Interviewer: A phenylalanine on one of the target's helices sits among the nanobody's hydrophobic side chains, with acidic residues close by. The target is a bacterial SCP2 domain-containing protein.

Its sequence is: MKLSFLLFVLFLKLSRAARTHTAFKNYIGTVQLRILIKTADNRWGRVFIFDQGRVLSKSGADHPFDAALVWSDPNTAFKVMLAGTDEATFAAAAGGKVKVEGMAYYIQWFNDAVKLIM

The starting nanobody is: QVQLVESGGGLVQAGGSLRLSCAASGSTSSINIMGWYRQAPGKERELVAAINLISGRTYYADSVKGRFTISRDNAKNTVYLQMNSLKPEDTAVYYCAAMIRGSIDIYWGQGTQVTVSS

How do the two meet?

Designer: A model predicts every structure and binding outcome here, and none comes from an assay. Numbering runs sequentially along each chain, with no antibody scheme. That phenylalanine is the target's Phe90, and the binder surrounds it with Ile33, Tyr37, Ala50, Ala97, Met99 and Ile106. CDR1 and CDR2 make polar contacts with the target's Asp86 and Glu87. CDR3 also reaches a helical stretch carrying Gln108, Asn111 and Asp112, and a strand patch around Val98.

Interviewer: Each round alters the binder and is compared with the incumbent, the best design so far. What does Met99→Leu do in CDR3?

Designer: It underperforms in silico. Met99 lies against the target's Asp86, Thr89 and Phe90, whereas the leucine variant cannot be placed reliably. A flexible, unbranched chain may fit this surface better than a branched one.

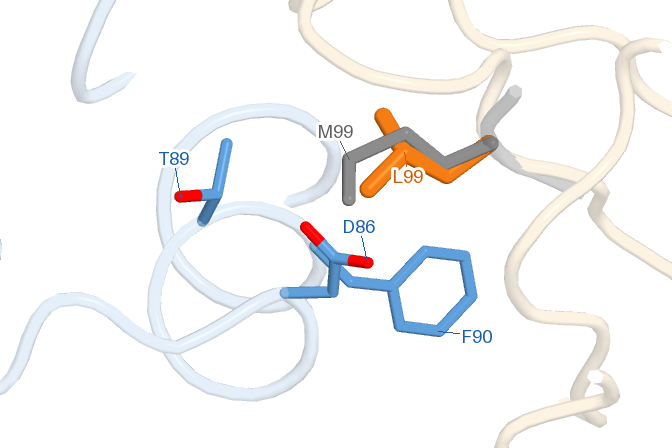
Met99→Leu beside the target's Asp86, Thr89 and Phe90, with the old side chain gray, the new one orange and target residues blue. Here and below, any dashes link polar atoms that lie close in one sampled model; the discussion ignores those that don't recur across predictions.

Interviewer: What about Gly35→Met/Gly102→Tyr?

Designer: Predicted binding is sharply reduced. Gly35 in CDR1 grazes the target's Phe90, and Gly102 in CDR3 hydrogen-bonds through its backbone to the target's Asn111. With both enlarged, the model finds no convincing arrangement. Crowding is plausible, but either replacement could be responsible.

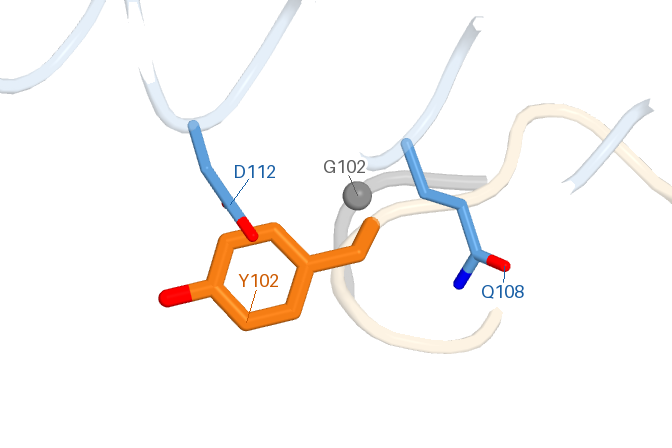
Gly102→Tyr laid onto the earlier design's pose, near the target's Gln108 and Asp112.

Interviewer: And Arg57→Thr/Gly102→Arg?

Designer: Predicted binding is essentially unchanged, so the incumbent stays. In CDR2, threonine gives up Arg57's salt bridge to the target's Glu87. Arg102 trades the backbone bond to Asn111 for a salt bridge with the target's Asp112, and the binder's Ile33 gains contact with Asp86. The gains and losses may cancel.

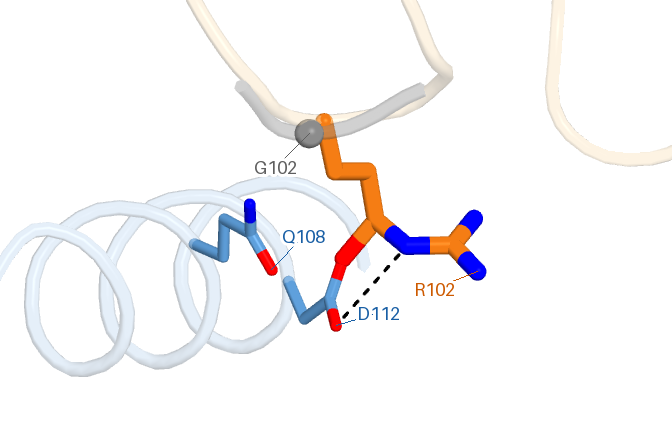
Gly102→Arg with the target's Gln108 and Asp112.

Interviewer: How does Asn32→Asp/Ile33→Tyr fare in CDR1?

Designer: It underperforms badly in silico. Asn32 hydrogen-bonds to the target's Asp86, and Ile33 rests on Glu87 and Phe90. The variant's position is uncertain. Aspartate would bring negative charge to an acidic patch and tyrosine may be too bulky, though their effects cannot be separated.

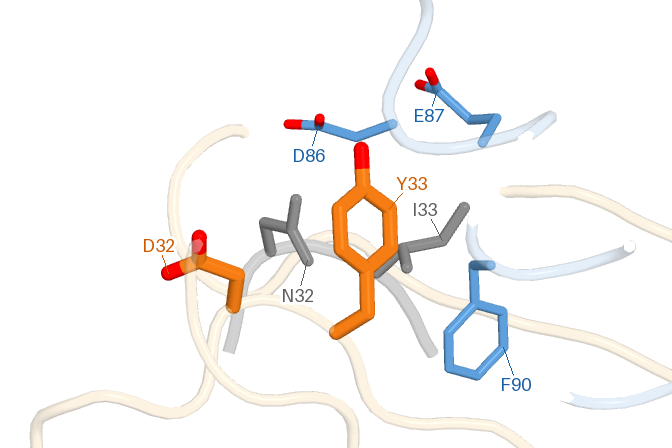
Asn32→Asp/Ile33→Tyr near the target's Asp86, Glu87 and Phe90.

Interviewer: Next door, what happens with Met34→Glu?

Designer: It performs about level with the incumbent in silico and is not kept. Both residues only skim the target's Phe90. This side chain usually points into a nanobody's core, so a charge could harm folding even if the predicted interface is indifferent.

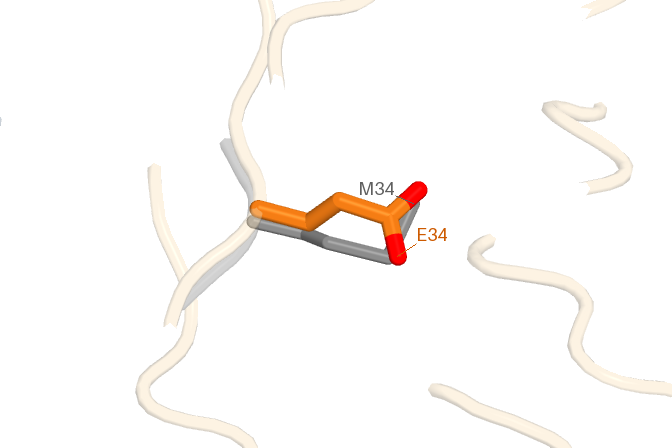
Met34→Glu, with no target residue close enough to be drawn.

Interviewer: Back in CDR3, Ile106→Met?

Designer: Predicted binding is reduced. Ile106 nestles against the target's Phe90, Ala93 and Ala94, while the methionine variant has no dependable placement. Compact, branched isoleucine probably fits the shallow surface over those alanines better than a longer, floppier chain.

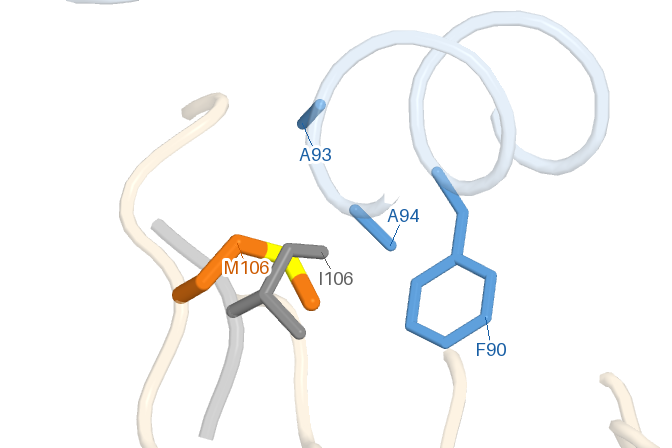
Ile106→Met against the target's Phe90, Ala93 and Ala94.

Interviewer: What does Gly35→Ser do alone?

Designer: The variant falls far behind in silico. Glycine makes only glancing contact with the target's Phe90, yet with serine the model cannot settle on a complex. I infer that the absence of a side chain leaves room for the ring or for the binder residues around it.

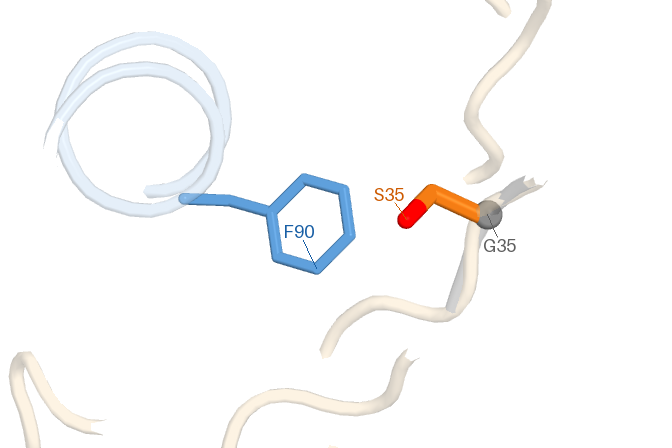
Gly35→Ser laid onto the earlier design's pose, beside the target's Phe90.

Interviewer: In CDR2, Asn52→Asp/Arg57→Asn?

Designer: That pair underperforms in silico. Asn52 hydrogen-bonds to the target's Glu87, and Arg57 forms a salt bridge with it. Afterwards, Asp52 sits near the like charge of the target's Asp86, and Asn57 makes no lasting contact. Making the loop more negative beside an acidic surface is the likely cost.

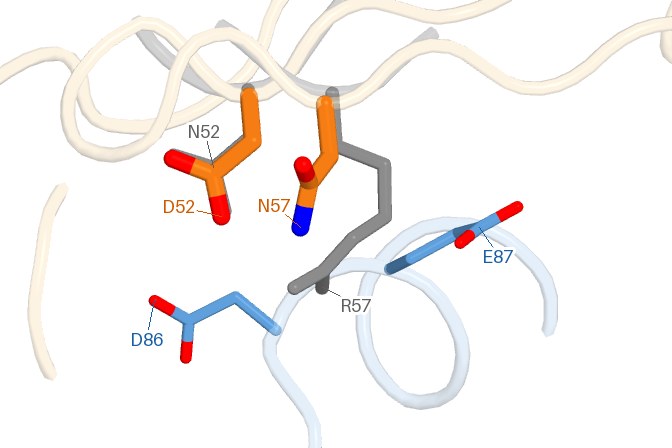
Asn52→Asp/Arg57→Asn with the target's Asp86 and Glu87.

Interviewer: How about Ile33→Phe/Met34→Leu?

Designer: Predicted binding is greatly reduced. Ile33 touches the target's Glu87 and Phe90, Met34 is marginal, and the variant yields no trustworthy pose. Since position 34 tolerates glutamate, I suspect the aromatic ring at 33, although this round does not isolate it.

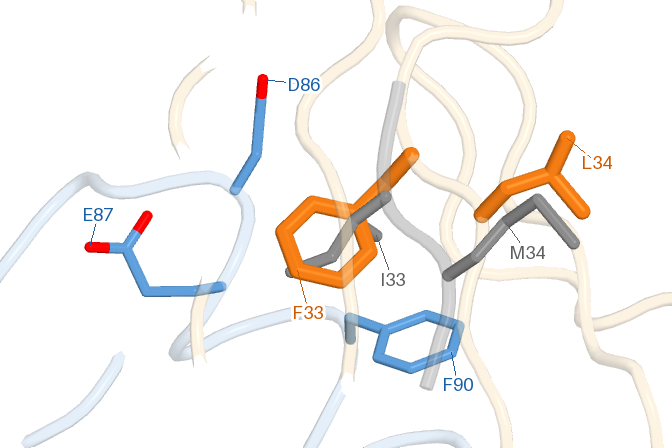
Ile33→Phe/Met34→Leu near the target's Asp86, Glu87 and Phe90.

Interviewer: And Gly102→Ser?

Designer: Predicted binding is improved, and this becomes the incumbent. Serine keeps glycine's backbone hydrogen bond to the target's Asn111, leans on Gln108, and adds hydrogen bonds to Asp112 and Lys115. A small hydroxyl can both donate and accept, which seems to suit a spot between opposite charges.

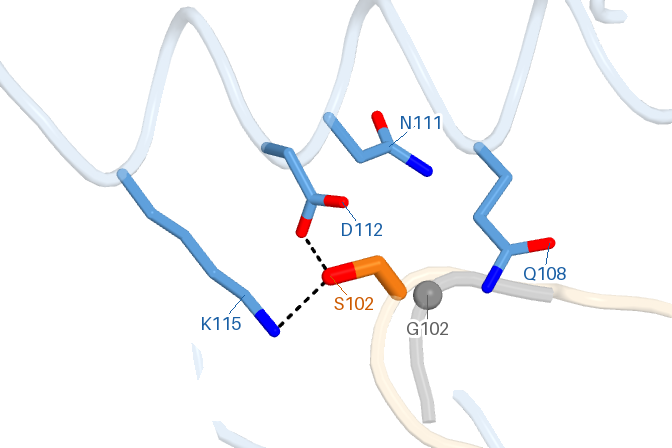
Gly102→Ser with the target's Gln108, Asn111, Asp112 and Lys115.

Interviewer: With Ser102 in place, what does Ile100→Leu do?

Designer: It underperforms in silico. Ile100 merely brushes the target's Gln108, and leucine makes no consistent contact. The losses come further along CDR3: Arg101's backbone bond to Gln108 goes, as do Ser102's bonds to Asn111 and Asp112. Isoleucine may help hold the loop in shape.

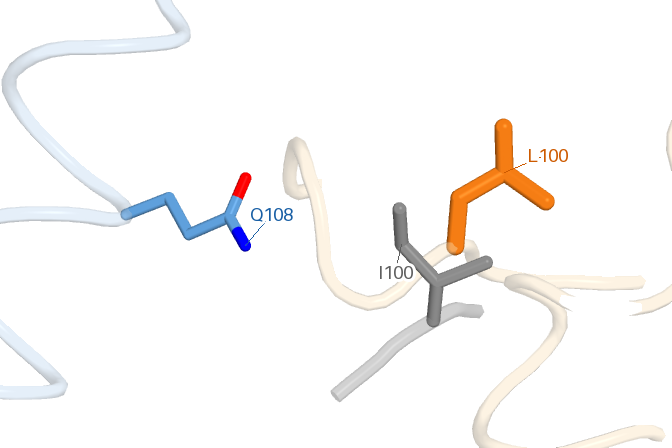
Ile100→Leu near the target's Gln108.

Interviewer: What about Ser55→Arg/Ser102→Phe?

Designer: Predicted binding drops steeply. In CDR2, Ser55 is at the fringe of the target's Glu87, and arginine finds no stable partner. Phe102 lies against the target's Gln108 and Asp112 but makes none of serine's hydrogen bonds, and the binder's Arg101 loses its salt bridge to Asp112. Those polar losses probably matter most, though both replacements may contribute.

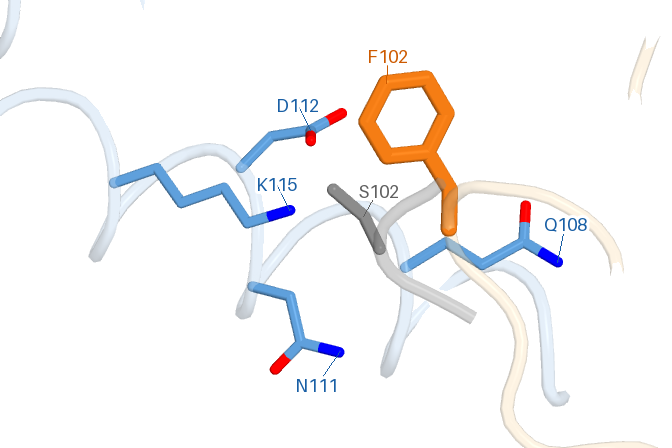
Ser102→Phe with the target's Gln108, Asn111, Asp112 and Lys115.

Interviewer: One position along, Ser103→His?

Designer: It underperforms by a wide margin in silico. Ser103 lightly touches the target's Gln108 in the incumbent, while histidine reaches the target's Ala104. Meanwhile, the binder loses Arg101's backbone bond to Gln108, Ser102's bond to Asp112 and Ile104's contact with Lys99. The larger ring seems to shift the loop off its partners.

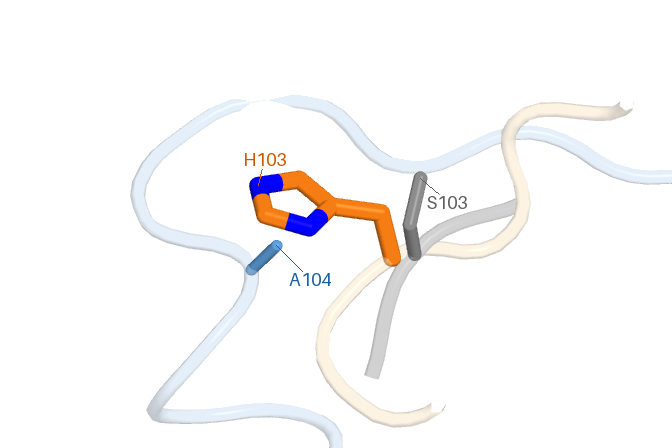
Ser103→His beside the target's Ala104, with the old binder laid onto the new pose.

Interviewer: How does Ser30→Arg/Ile104→Val compare?

Designer: It outperforms the incumbent in silico, and both replacements carry forward. Ser30 in CDR1 has no regular partner, whereas the long arginine hydrogen-bonds to the target's Gln108, although Arg101's backbone bond to that residue is lost. The binder's Val104 keeps isoleucine's contacts with the target's Leu69, Val98 and Lys99 but lets go of Val100. The gain could come from the new bond, an easier fit, or both.

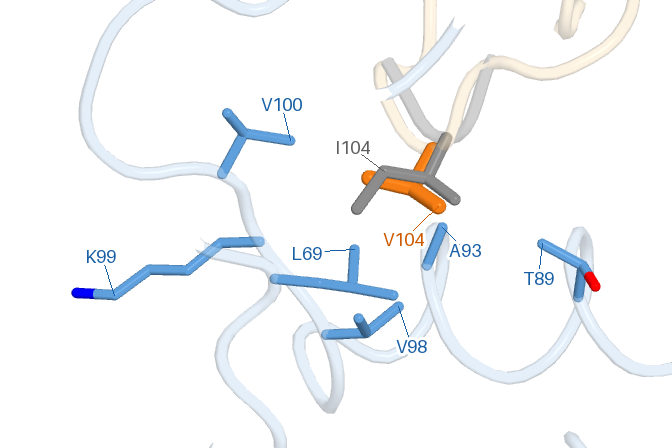
Ile104→Val among the target's Leu69, Thr89, Ala93, Val98, Lys99 and Val100.

Interviewer: On that design, Gly35→Leu?

Designer: Predicted binding is severely reduced. Glycine's faint contact with the target's Phe90 gives way to a complex the model cannot place with confidence. As with serine, and methionine in its pair, the likely explanation is a lack of space.

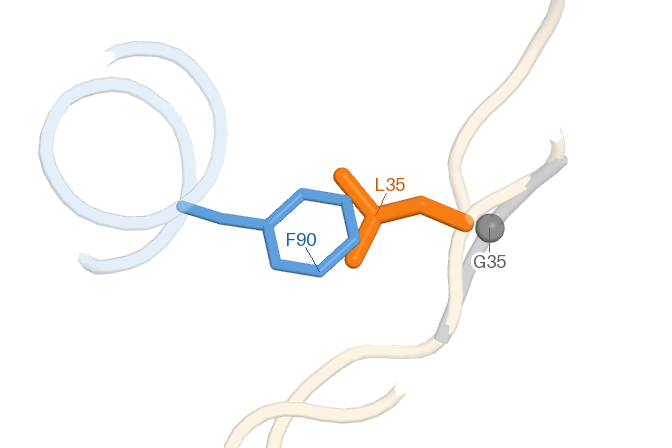
Gly35→Leu laid onto the earlier design's pose, beside the target's Phe90.

Interviewer: And Ser103→Arg/Val104→Ile?

Designer: The pair trails far behind in silico. Arg103 contacts the target's Gln108, as serine does in the incumbent, but the binder's Arg30 and Ser102 lose their hold on it. Ile104 keeps the target's Leu69 and Val98 and exchanges Lys99 for Ala93. Earlier incumbents accommodate that isoleucine, so bulk at 103 is my main suspect, consistent with histidine.

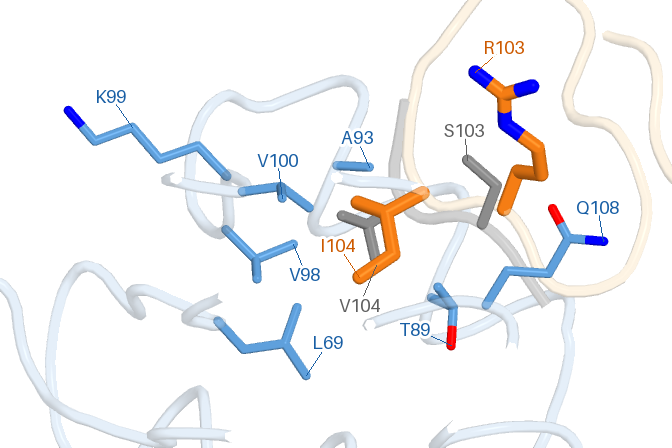
Ser103→Arg/Val104→Ile with the target's Leu69, Thr89, Ala93, Val98, Lys99, Val100 and Gln108.

Interviewer: What comes of Ile33→Arg/Ala98→Pro?

Designer: Predicted binding is much reduced. Ile33 sits against the target's Glu87 and Phe90, and Ala98 in CDR3 scarcely reaches that ring. No credible pose emerges for the variant. Arginine might have paired with Glu87, but it replaces a compact hydrophobic contact, and proline could distort the base of CDR3. Either could explain the result.

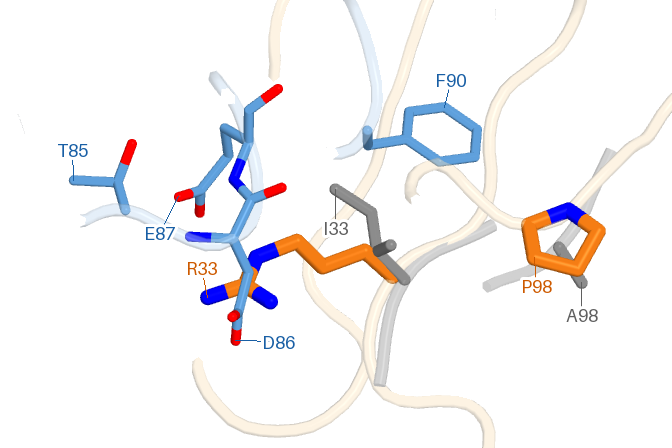
Ile33→Arg/Ala98→Pro laid onto the earlier design's pose, near the target's Thr85, Asp86, Glu87 and Phe90.

Interviewer: Which design comes out best overall?

Designer: The one carrying Ser30→Arg/Gly102→Ser/Ile104→Val. It outperforms the start by a large margin in silico, and its interface is predicted with confidence.

Its sequence is: QVQLVESGGGLVQAGGSLRLSCAASGSTSRINIMGWYRQAPGKERELVAAINLISGRTYYADSVKGRFTISRDNAKNTVYLQMNSLKPEDTAVYYCAAMIRSSVDIYWGQGTQVTVSS

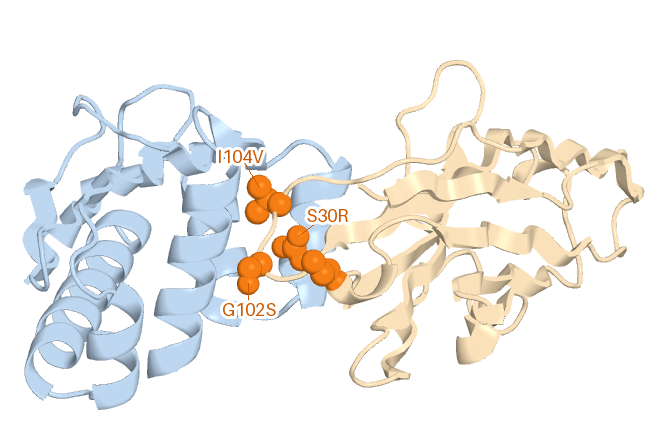
The whole final complex, with the target pale blue, the binder pale orange and the side chains that differ from the start as orange spheres.

Interviewer: So what does this target want from a binder?

Designer: The predictions favor a close hydrophobic fit around the target's Phe90, made by the binder's Ile33, Tyr37, Ala97, Met99 and Ile106, with Trp108 against neighboring Ala94. They favor glycine at binder position 35, where even serine is costly. The best design meets the target's Asp86 and Glu87 with neutral hydrogen bonds from Asn32, Asn52 and Tyr59, and covers Leu69, Val98 and Lys99 with the small aliphatic Val104.

Along the target's stretch from Gln108 to Lys115, they favor polar partners: Arg101 for Asp112, small serines at 102 and 103, and possibly Arg30 for Gln108. Ile100 appears to support that loop.

They disfavor bulk at 103 and even conservative replacements of Met99, Ile100 or Ile106. On evidence from paired replacements only, they also argue against large residues at 33, aromatic rings at 102, and negative charge facing the target's Asp86 and Glu87.